Biochemist: The surface this antibody Fv covers is a helix and a neighbouring strand of acetolactate synthase from Candidatus Cloacimonadota.

The target, possibly one domain of the enzyme, reads: MVYKIVLVKIDQRSTEATKVQGILTKYGCNIRVRLGLHEVSNEFCANDGLLVLEVQGEQNILENMISELNALEYVQVRLIEM

The starting binder reads: VH: QVQLVQSGAEVKKPGASVKVSCETSGYNIALFYMSWVRQAPGHGLEWMGWIYPAKGKINYAQKLQGRVTMTTDTSTSTAYMELRSLRSDDTAVYYCARFTVVTDALDYWGQGTLVTVSS VL: DIQMTQSPSSVSASVGDRVTITCRASQGISNYLAWFQHKPGKAPKLLIYAASRLQSGVPSRFSGSGSGTDFTLTISSLQPEDFATYYCQQSYSDSWTFGQGTRLEIK

The two are predicted to dock like this:
């Protein structure tokens, strides 16, 4: 069994949080697990963070999801297979 | 299925310009990098540049800076590479190729377009 | 730009041989290294990405290794269809430079 992990790094300069959530909703059936990491001292107004997504589905669908996320300003995405 | 289909071979005189097209299907051209690569006879592959329509970003090889323009038309899913002030050493096969951040590699390639520059 | 230097420039080998081609980057590129096969009259074909990952549809006799600056492509048992020129390419920087190529000739 191969786990597919998508790391979504959101830079502090990003204003794209609503678009990120929209993309995650669009691909909701492809996301098995979602974990958000941010500093404890950040209230809910922090612009930076790391999302860890375990994903599933056809390769072309996952490519589209990753490419949509990576197209956002100050958002960087990486796929890791384990 | 992803396809990249390029325009046909061209014969040009020195000093002219050429514009090669790369029509894509099977994916959203706006969300992926497109790169252009050429190979002159007897030489290796030479990276020419890339365009990333989603972020409006372009990067050209230093050697070609000032002579090359890369564009996309998302309404027709087509990428273009224009090379100006042609000289005989621009004779080459020109390729378009898609880059994906999933692999960080050029995974799909066009069939190539031969551009011959001769007087 | 990051220079990519391949070795050897050409190699002559027989069917069934193990062939190793190396690629050296002028600075660290982590695992942002791909290998391509290029045959006359055809588009280049992606073989290996992320230094060691086999592209879908590529025979398992192809393998890649390395990280940082030193990388290798290995063909474990050379087949007649493997006659081609092989290129490495880095995508670590914004300038996606290729190595100069290694021509593989079948004896």
């Amino acid at each position: 069994m191969v786990y597919k992990i998508v790391l979504v790094k959101i830079d502090q300069r990003s204003t794209e949080a609503t678009k990120v959530q929209g993309i995650l909703t669009k691909y909701g059936c492809n996301i098995r697990v979602r974990l958000g990491l941010h500093e404890v001292s950040n209230e809910f107004c922090a612009n930076d963070g790391l999302l860890v997504l375990e994903v599933q589905g056809e390769q072309n669908i996952l490519e589209n999801m990753i490419s949509e996320l990576n197209a956002l300003e100050y958002v960087q995405v990486r796929l890791i297979e384990m | 299925q992803v396809q990249l289909v390029q325009s046909g071979a061209e014969v040009k005189k020195p000093g002219a310009s050429v514009k090669v097209s790369c029509e894509t299907s099977g994916y959203n051209i706006a969300l992926f990098y497109m790169s252009w690569v050429r190979q002159a006879p007897g030489h290796g592959l030479e990276w020419m540049g890339w365009i990333y329509p989603a972020k409006g970003k372009i990067n050209y090889a230093q050697k070609l800076q000032g002579r090359v323009t890369m564009t996309t038309d998302t309404s027709t899913s087509t990428a273009y590479m224009e090379l100006r002030s042609l000289r005989s050493d621009d004779t080459a096969v020109y390729y378009c190729a898609r880059f994906t951040v999933v692999t960080d590699a050029l995974d799909y390639w066009g069939q190539g377009t031969l551009v011959t520059v001769s007087s | 730009d990051i220079q990519m230097t391949q070795s050897p420039s050409s190699v002559s080998a027989s069917v069934g041989d193990r062939v190793t081609i190396t690629c050296r980057a002028s600075q660290g590129i982590s695992n942002y290294l791909a290998w391509f096969q290029h045959k006359p009259g055809k588009a280049p074909k992606l073989l290996i990405y992320a230094a060691s990952r086999l592209q879908s549809g590529v025979p398992s006799r192809f393998s890649g290794s390395g990280s940082g600056t030193d990388f290798t492509l290995t063909i474990s048992s050379l087949q007649p269809e493997d006659f081609a020129t092989y290129y490495c390419q880095q995508s670590y920087s914004d300038s996606w430079t290729f190595g100069q190529g290694t021509r593989l000739e079948i004896k």

Structural biologist: Every structure and outcome here is a computed prediction, with no experiment behind it. Binder residues take H: or L: for heavy or light chain, target residues take no prefix, and numbering is sequential along each chain. Each mutant is compared with the parent sequence, the best design so far.

Biochemist: If we change S to P at position L:95, does binding suffer?

Structural biologist: No, it is predicted to hold steady. Neither serine nor proline at this CDR-L3 site keeps in contact with the target. Serine stays.

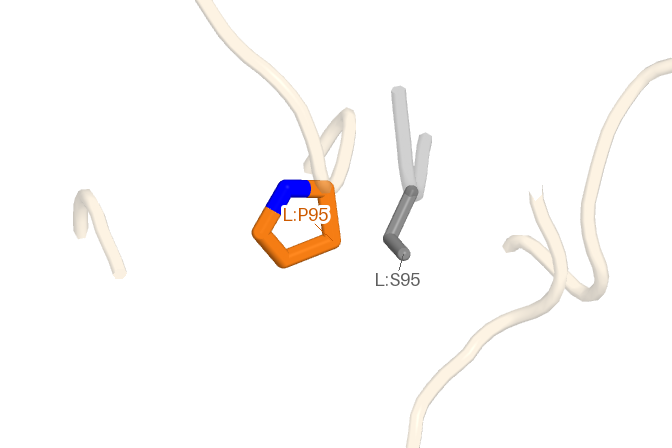
S to P at position L:95, old side chain gray and new orange, with no target residue (otherwise blue) near enough to draw. The close-ups each come from a single predicted structure, whose polar contacts are dashed; the description keeps to bonds found in a majority of the models.

Biochemist: Should I expect L to T at position H:31 to leave binding intact, or change it?

Structural biologist: Expect it intact. In CDR-H1, leucine rests against E68, whereas threonine hydrogen-bonds to S67 and lies against S67 and A71. The trade seems even, so leucine stays.

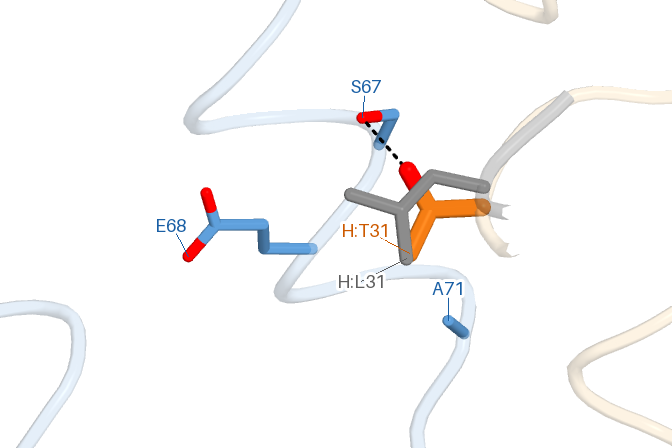
L to T at position H:31, with S67, E68 and A71.

Biochemist: What's the likely effect of V to L at position H:101?

Structural biologist: A predicted gain in binding. This CDR-H3 valine meets N70, while leucine also reaches I66, which H:V102 gives up. The longer side chain probably covers that hydrophobic spot on the helix better. This mutant becomes the parent sequence.

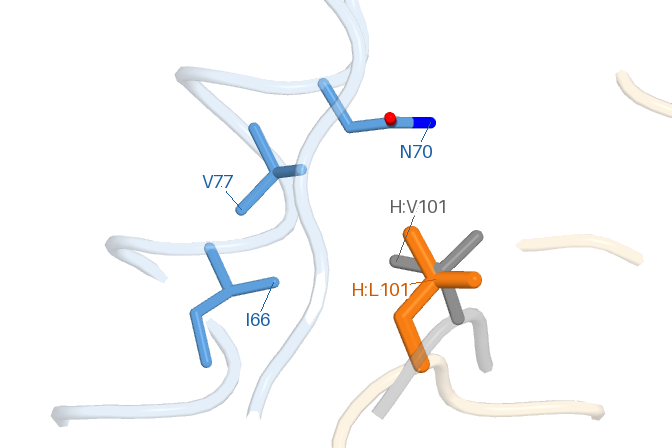
V to L at position H:101, with I66, N70 and V77.

Biochemist: True or false: A to Y at position H:54 weakens binding.

Structural biologist: True, predicted binding is far weaker. The CDR-H2 alanine sits against A71, and with tyrosine no reliable placement emerges. The ring may lack room, though that is an inference. Alanine stays.

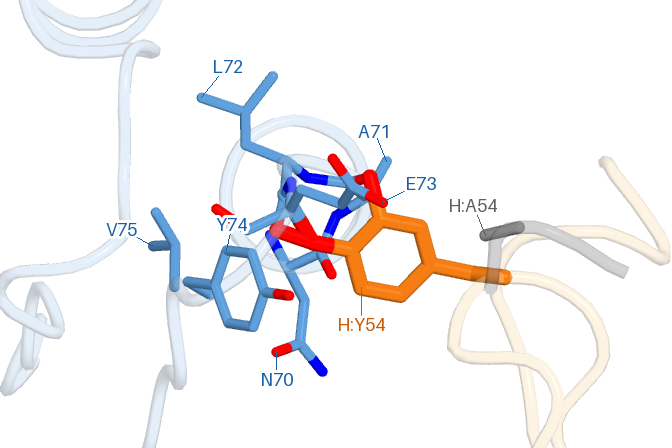
A to Y at position H:54, with target residues N70 through V75.

Biochemist: Good or bad for binding: T to S at position H:100?

Structural biologist: Neither, as modelled. Threonine in CDR-H3 only grazes E63. Serine hydrogen-bonds to it, but H:F32 loses its own E63 contact, perhaps cancelling the benefit. The edit is not adopted.

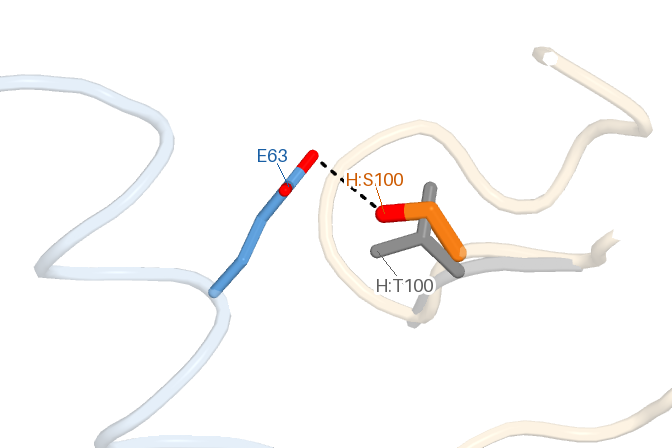
T to S at position H:100, with E63.

Biochemist: Would binding suffer with T to N at position H:103?

Structural biologist: Yes, it is predicted to suffer. Both side chains merely brush Q59 from CDR-H3, so the contacts don't explain the loss. Threonine stays.

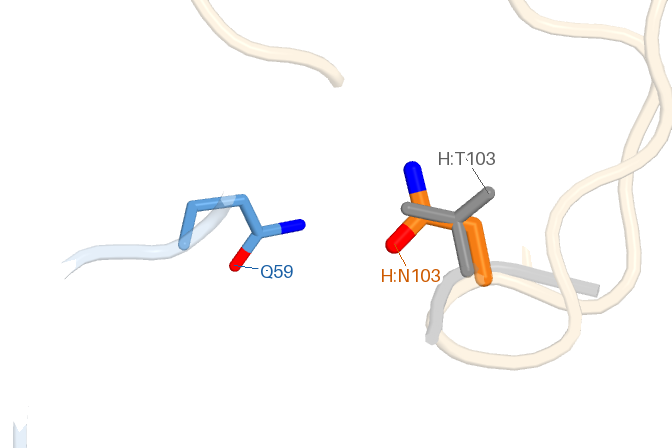
T to N at position H:103, with Q59.

Biochemist: Does Y to D at position L:32 leave binding intact, or change it?

Structural biologist: It leaves predicted binding intact. The CDR-L1 hydrogen bond to R78 becomes a salt bridge, whose attraction may be offset by the cost of stripping water from the charges. Tyrosine stays.

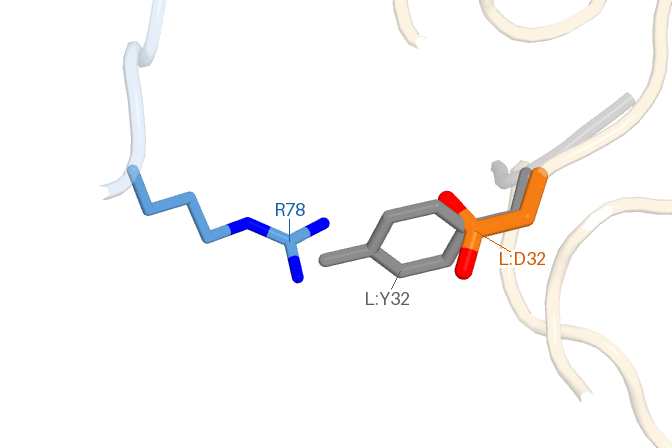
Y to D at position L:32, with R78.

Biochemist: What is likely to follow from Y to H at position H:52?

Structural biologist: No real change in computed binding. This CDR-H2 site trades a hydrogen bond to N70 for contact with A71. Meanwhile H:L31 settles against S67, and hydrogen bonds form from H:K55 to the L72 backbone and from H:T100 to E63. The extra contacts bring no net advantage, so the parent sequence stands.

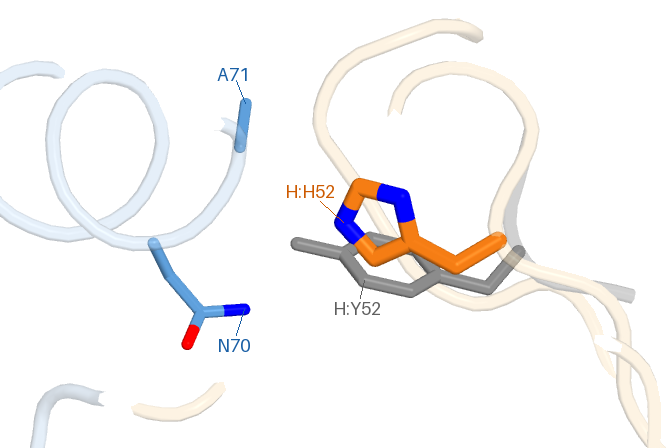
Y to H at position H:52, with N70 and A71.

Biochemist: True or false: L to I at position H:31 makes a weaker binder.

Structural biologist: False, it is predicted to be stronger. In the current parent sequence, leucine only skims S67, E68 and A71. Isoleucine nestles against them, and H:Y52 gains hydrogen bonds to the backbone of N70 and A71. Branching nearer the main chain may fit this helix face better. The edit carries forward.

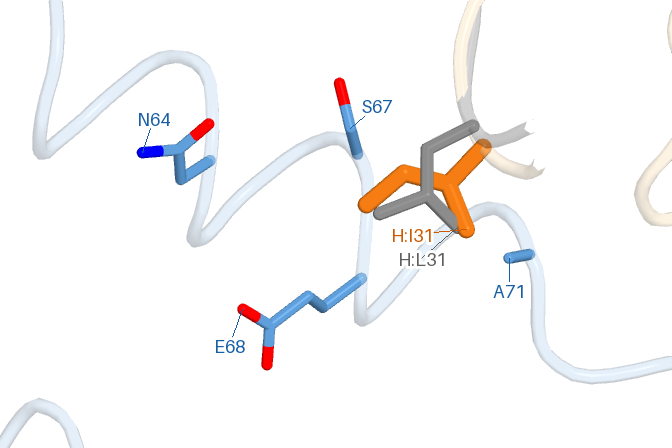
L to I at position H:31, with N64, S67, E68 and A71.

Biochemist: Is F to L at position H:32 good or bad for binding?

Structural biologist: Bad, with a large predicted loss. The CDR-H1 ring lies across E63 and S67, while leucine hardly reaches S67. It probably cannot fill the same space, so phenylalanine stays.

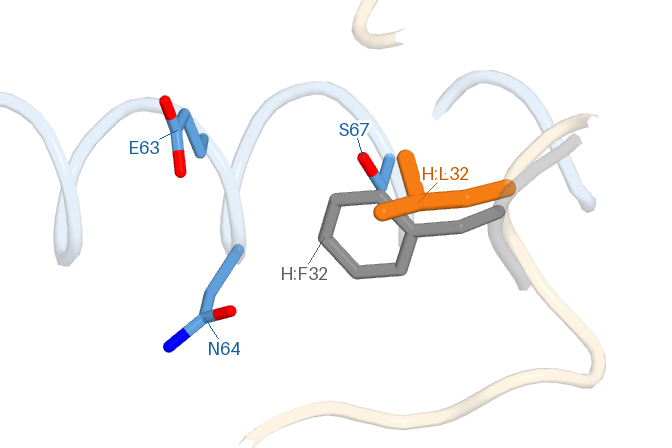
F to L at position H:32, with E63, N64 and S67.

Biochemist: If we combine Y to L at position H:52, T to S at position H:100 and D to Y at position H:104, does binding suffer?

Structural biologist: No, predicted binding improves. H:L52 gives up tyrosine's hydrogen bonds to N70 and A71, and H:S100 gains one to E63. In CDR-H3, H:Y104 hydrogen-bonds to the L79 backbone, where aspartate has no lasting contact. Reaching the strand may help, but no single edit can take the credit, and the serine alone is neutral in an earlier parent sequence. All three carry forward.

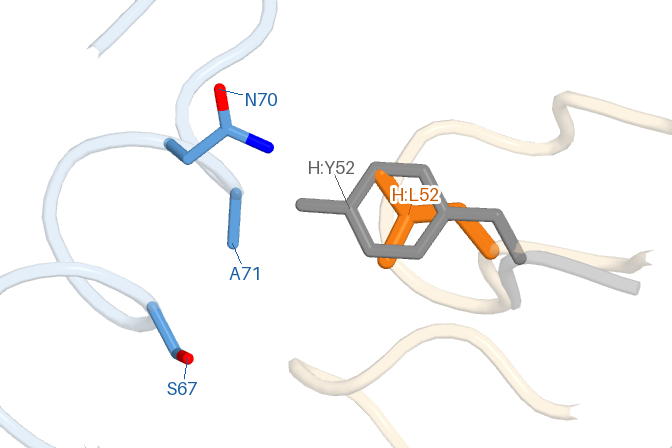
Y to L at position H:52, with S67, N70 and A71.

Biochemist: Should I expect Y to K at position H:33 to preserve binding, or change it?

Structural biologist: Expect a change for the worse. The CDR-H1 tyrosine lightly touches N70, lysine holds no contact, and H:K55 comes away from E73. The ring may support neighbouring loops, and it stays.

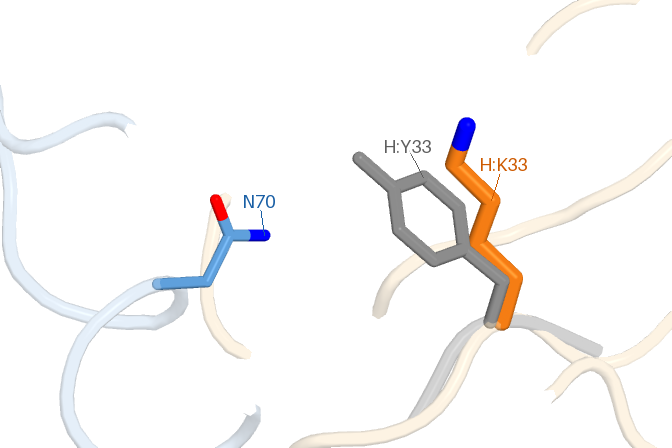
Y to K at position H:33, with N70.

Biochemist: What's the likely effect of Y to F at position L:49?

Structural biologist: Predicted binding is about the same. This framework tyrosine just grazes Q59 and phenylalanine loses that touch, so the hydroxyl seems to matter little. The parent sequence stands.

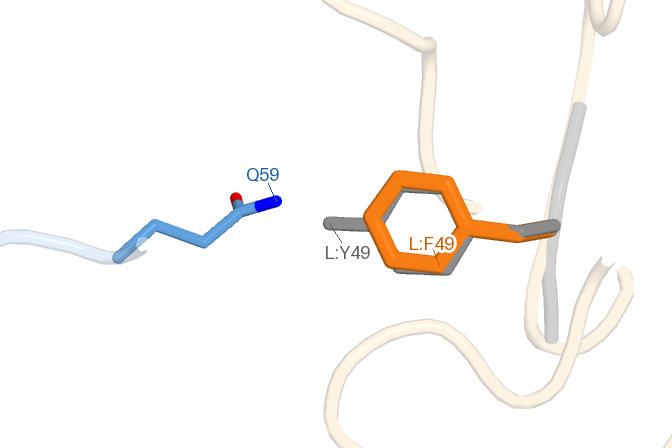
Y to F at position L:49, with Q59.

Biochemist: True or false: I to Y at position H:31, F to Y at position H:32 and S to D at position L:52 together weaken binding.

Structural biologist: True, and the predicted drop is large. Both tyrosines keep the old contacts, and H:Y32 adds hydrogen bonds to N64. Position L:52, in CDR-L2, stays off the target, while H:K55 loses E73. Extra bulk might shift the fit along the helix, but the contacts single out no cause. None is kept.

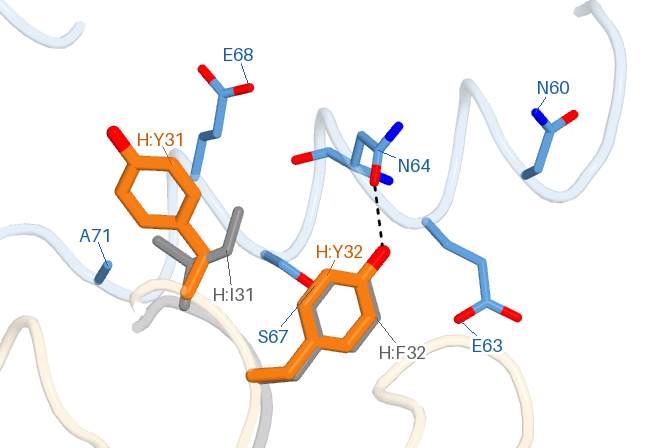
I to Y at position H:31 and F to Y at position H:32, with E63, N64, S67, E68 and A71.

Biochemist: Good or bad: L to D at position H:101?

Structural biologist: Very bad for predicted binding. Leucine covers I66 and N70, whereas the aspartate mutant cannot be placed with confidence. A charge beside hydrophobic I66 is plausibly costly, which fits leucine's advantage over valine. Leucine stays.

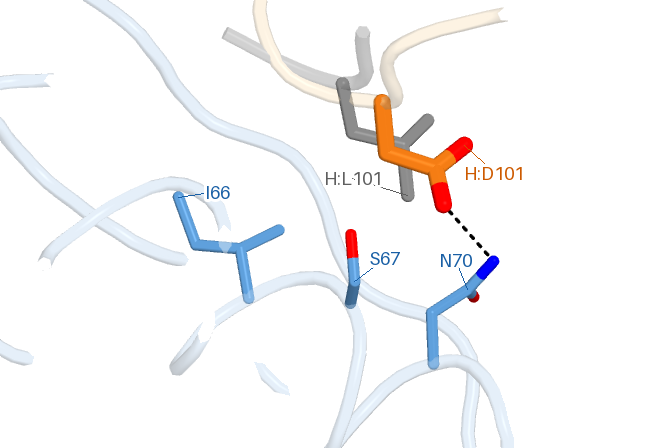
L to D at position H:101, with I66, S67 and N70.

Biochemist: Would R to K at position L:53 hurt binding?

Structural biologist: No, modelled binding holds steady. Either CDR-L2 side chain forms a salt bridge with E81, so the positive charges look interchangeable. Arginine stays.

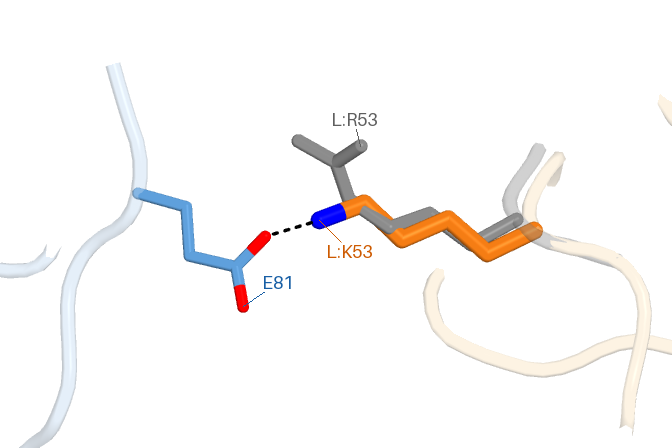
R to K at position L:53, with E81.

Biochemist: Do I to Y at position H:31, T to G at position H:103 and R to I at position L:53 together leave binding intact, or change it?

Structural biologist: They change predicted binding much for the worse. H:Y31 keeps isoleucine's partners, and H:G103 brushes E63 instead of Q59. The salt bridges from L:R53 to E81 and from H:R98 to E63 both disappear, which may explain the loss. Tyrosine at H:31 is also suspect, since both mutants carrying it fare poorly, but it is never tested alone. None is kept.

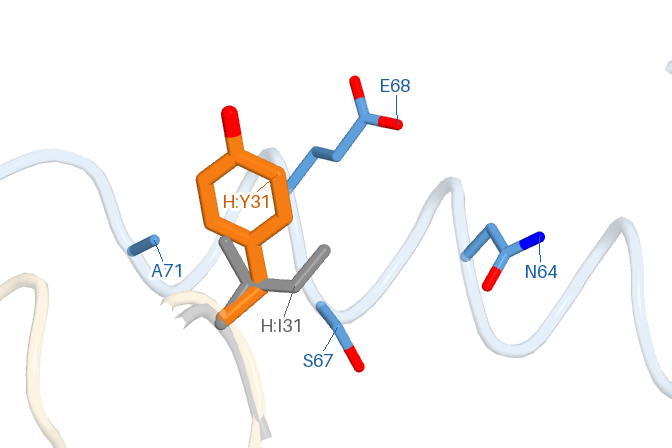
I to Y at position H:31, with N64, S67, E68 and A71.

Biochemist: What is Y to Q at position L:32 likely to do?

Structural biologist: Little to predicted binding. Glutamine hydrogen-bonds to R78 as tyrosine does. Together with the aspartate result, that suggests R78 accepts varied polar partners. Tyrosine stays.

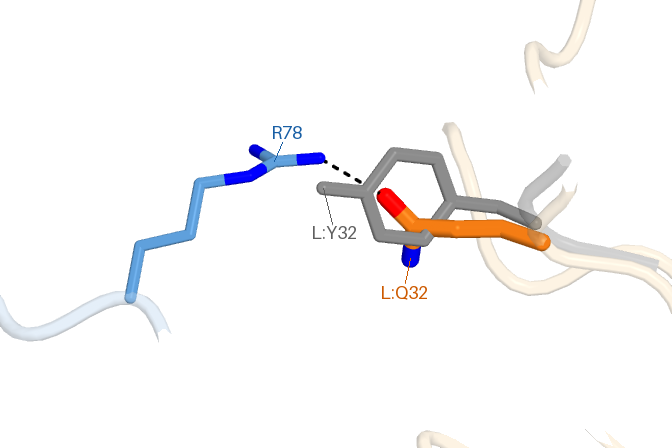
Y to Q at position L:32, with R78.

Biochemist: Which design comes out best overall?

Structural biologist: The one that adds H:I31, H:L52, H:S100, H:L101 and H:Y104 to the starting binder. It is predicted to bind far better than the start, with moderate confidence in its modelled interface.

Its sequence is: VH: QVQLVQSGAEVKKPGASVKVSCETSGYNIAIFYMSWVRQAPGHGLEWMGWILPAKGKINYAQKLQGRVTMTTDTSTSTAYMELRSLRSDDTAVYYCARFSLVTYALDYWGQGTLVTVSS VL: DIQMTQSPSSVSASVGDRVTITCRASQGISNYLAWFQHKPGKAPKLLIYAASRLQSGVPSRFSGSGSGTDFTLTISSLQPEDFATYYCQQSYSDSWTFGQGTRLEIK

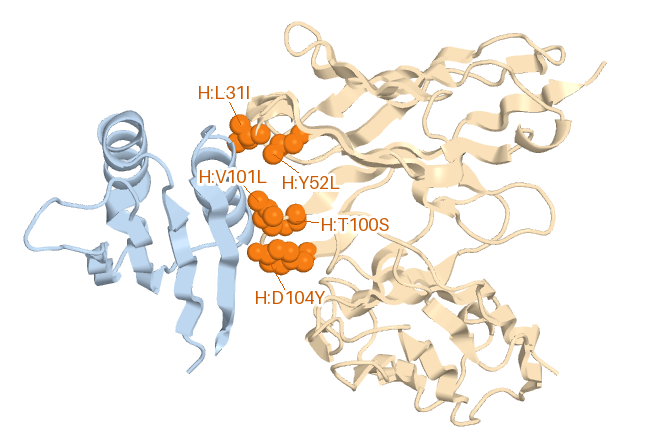
The whole final complex, target pale blue and binder pale orange, with side chains that differ from the start as orange spheres.

Biochemist: So what does this target want from a binder?

Structural biologist: The predictions favor closely fitted nonpolar side chains along the helix: isoleucine at H:31, phenylalanine at H:32, a small alanine at H:54 and leucine at H:101, with H:V102 against Q59, L62, E63 and L79.

Polar contacts surround them. H:R98 and H:S100 engage E63, H:K55 bonds to the backbone of N70 and V75, and H:Y104 to that of L79, though H:S100 and H:Y104 show a benefit only as a set with H:L52. On the strand, R78 takes a polar partner at L:32, and E81 pairs with arginine or lysine at L:53.

The predictions argue against tyrosine at H:54, aspartate at H:101, leucine at H:32, lysine at H:33 and asparagine at H:103. Less certainly, they disfavor tyrosine at H:31 and losing the salt bridges. An added hydrogen bond or charge pair does not reliably help, and the single edits that do help are modest changes in hydrophobic shape.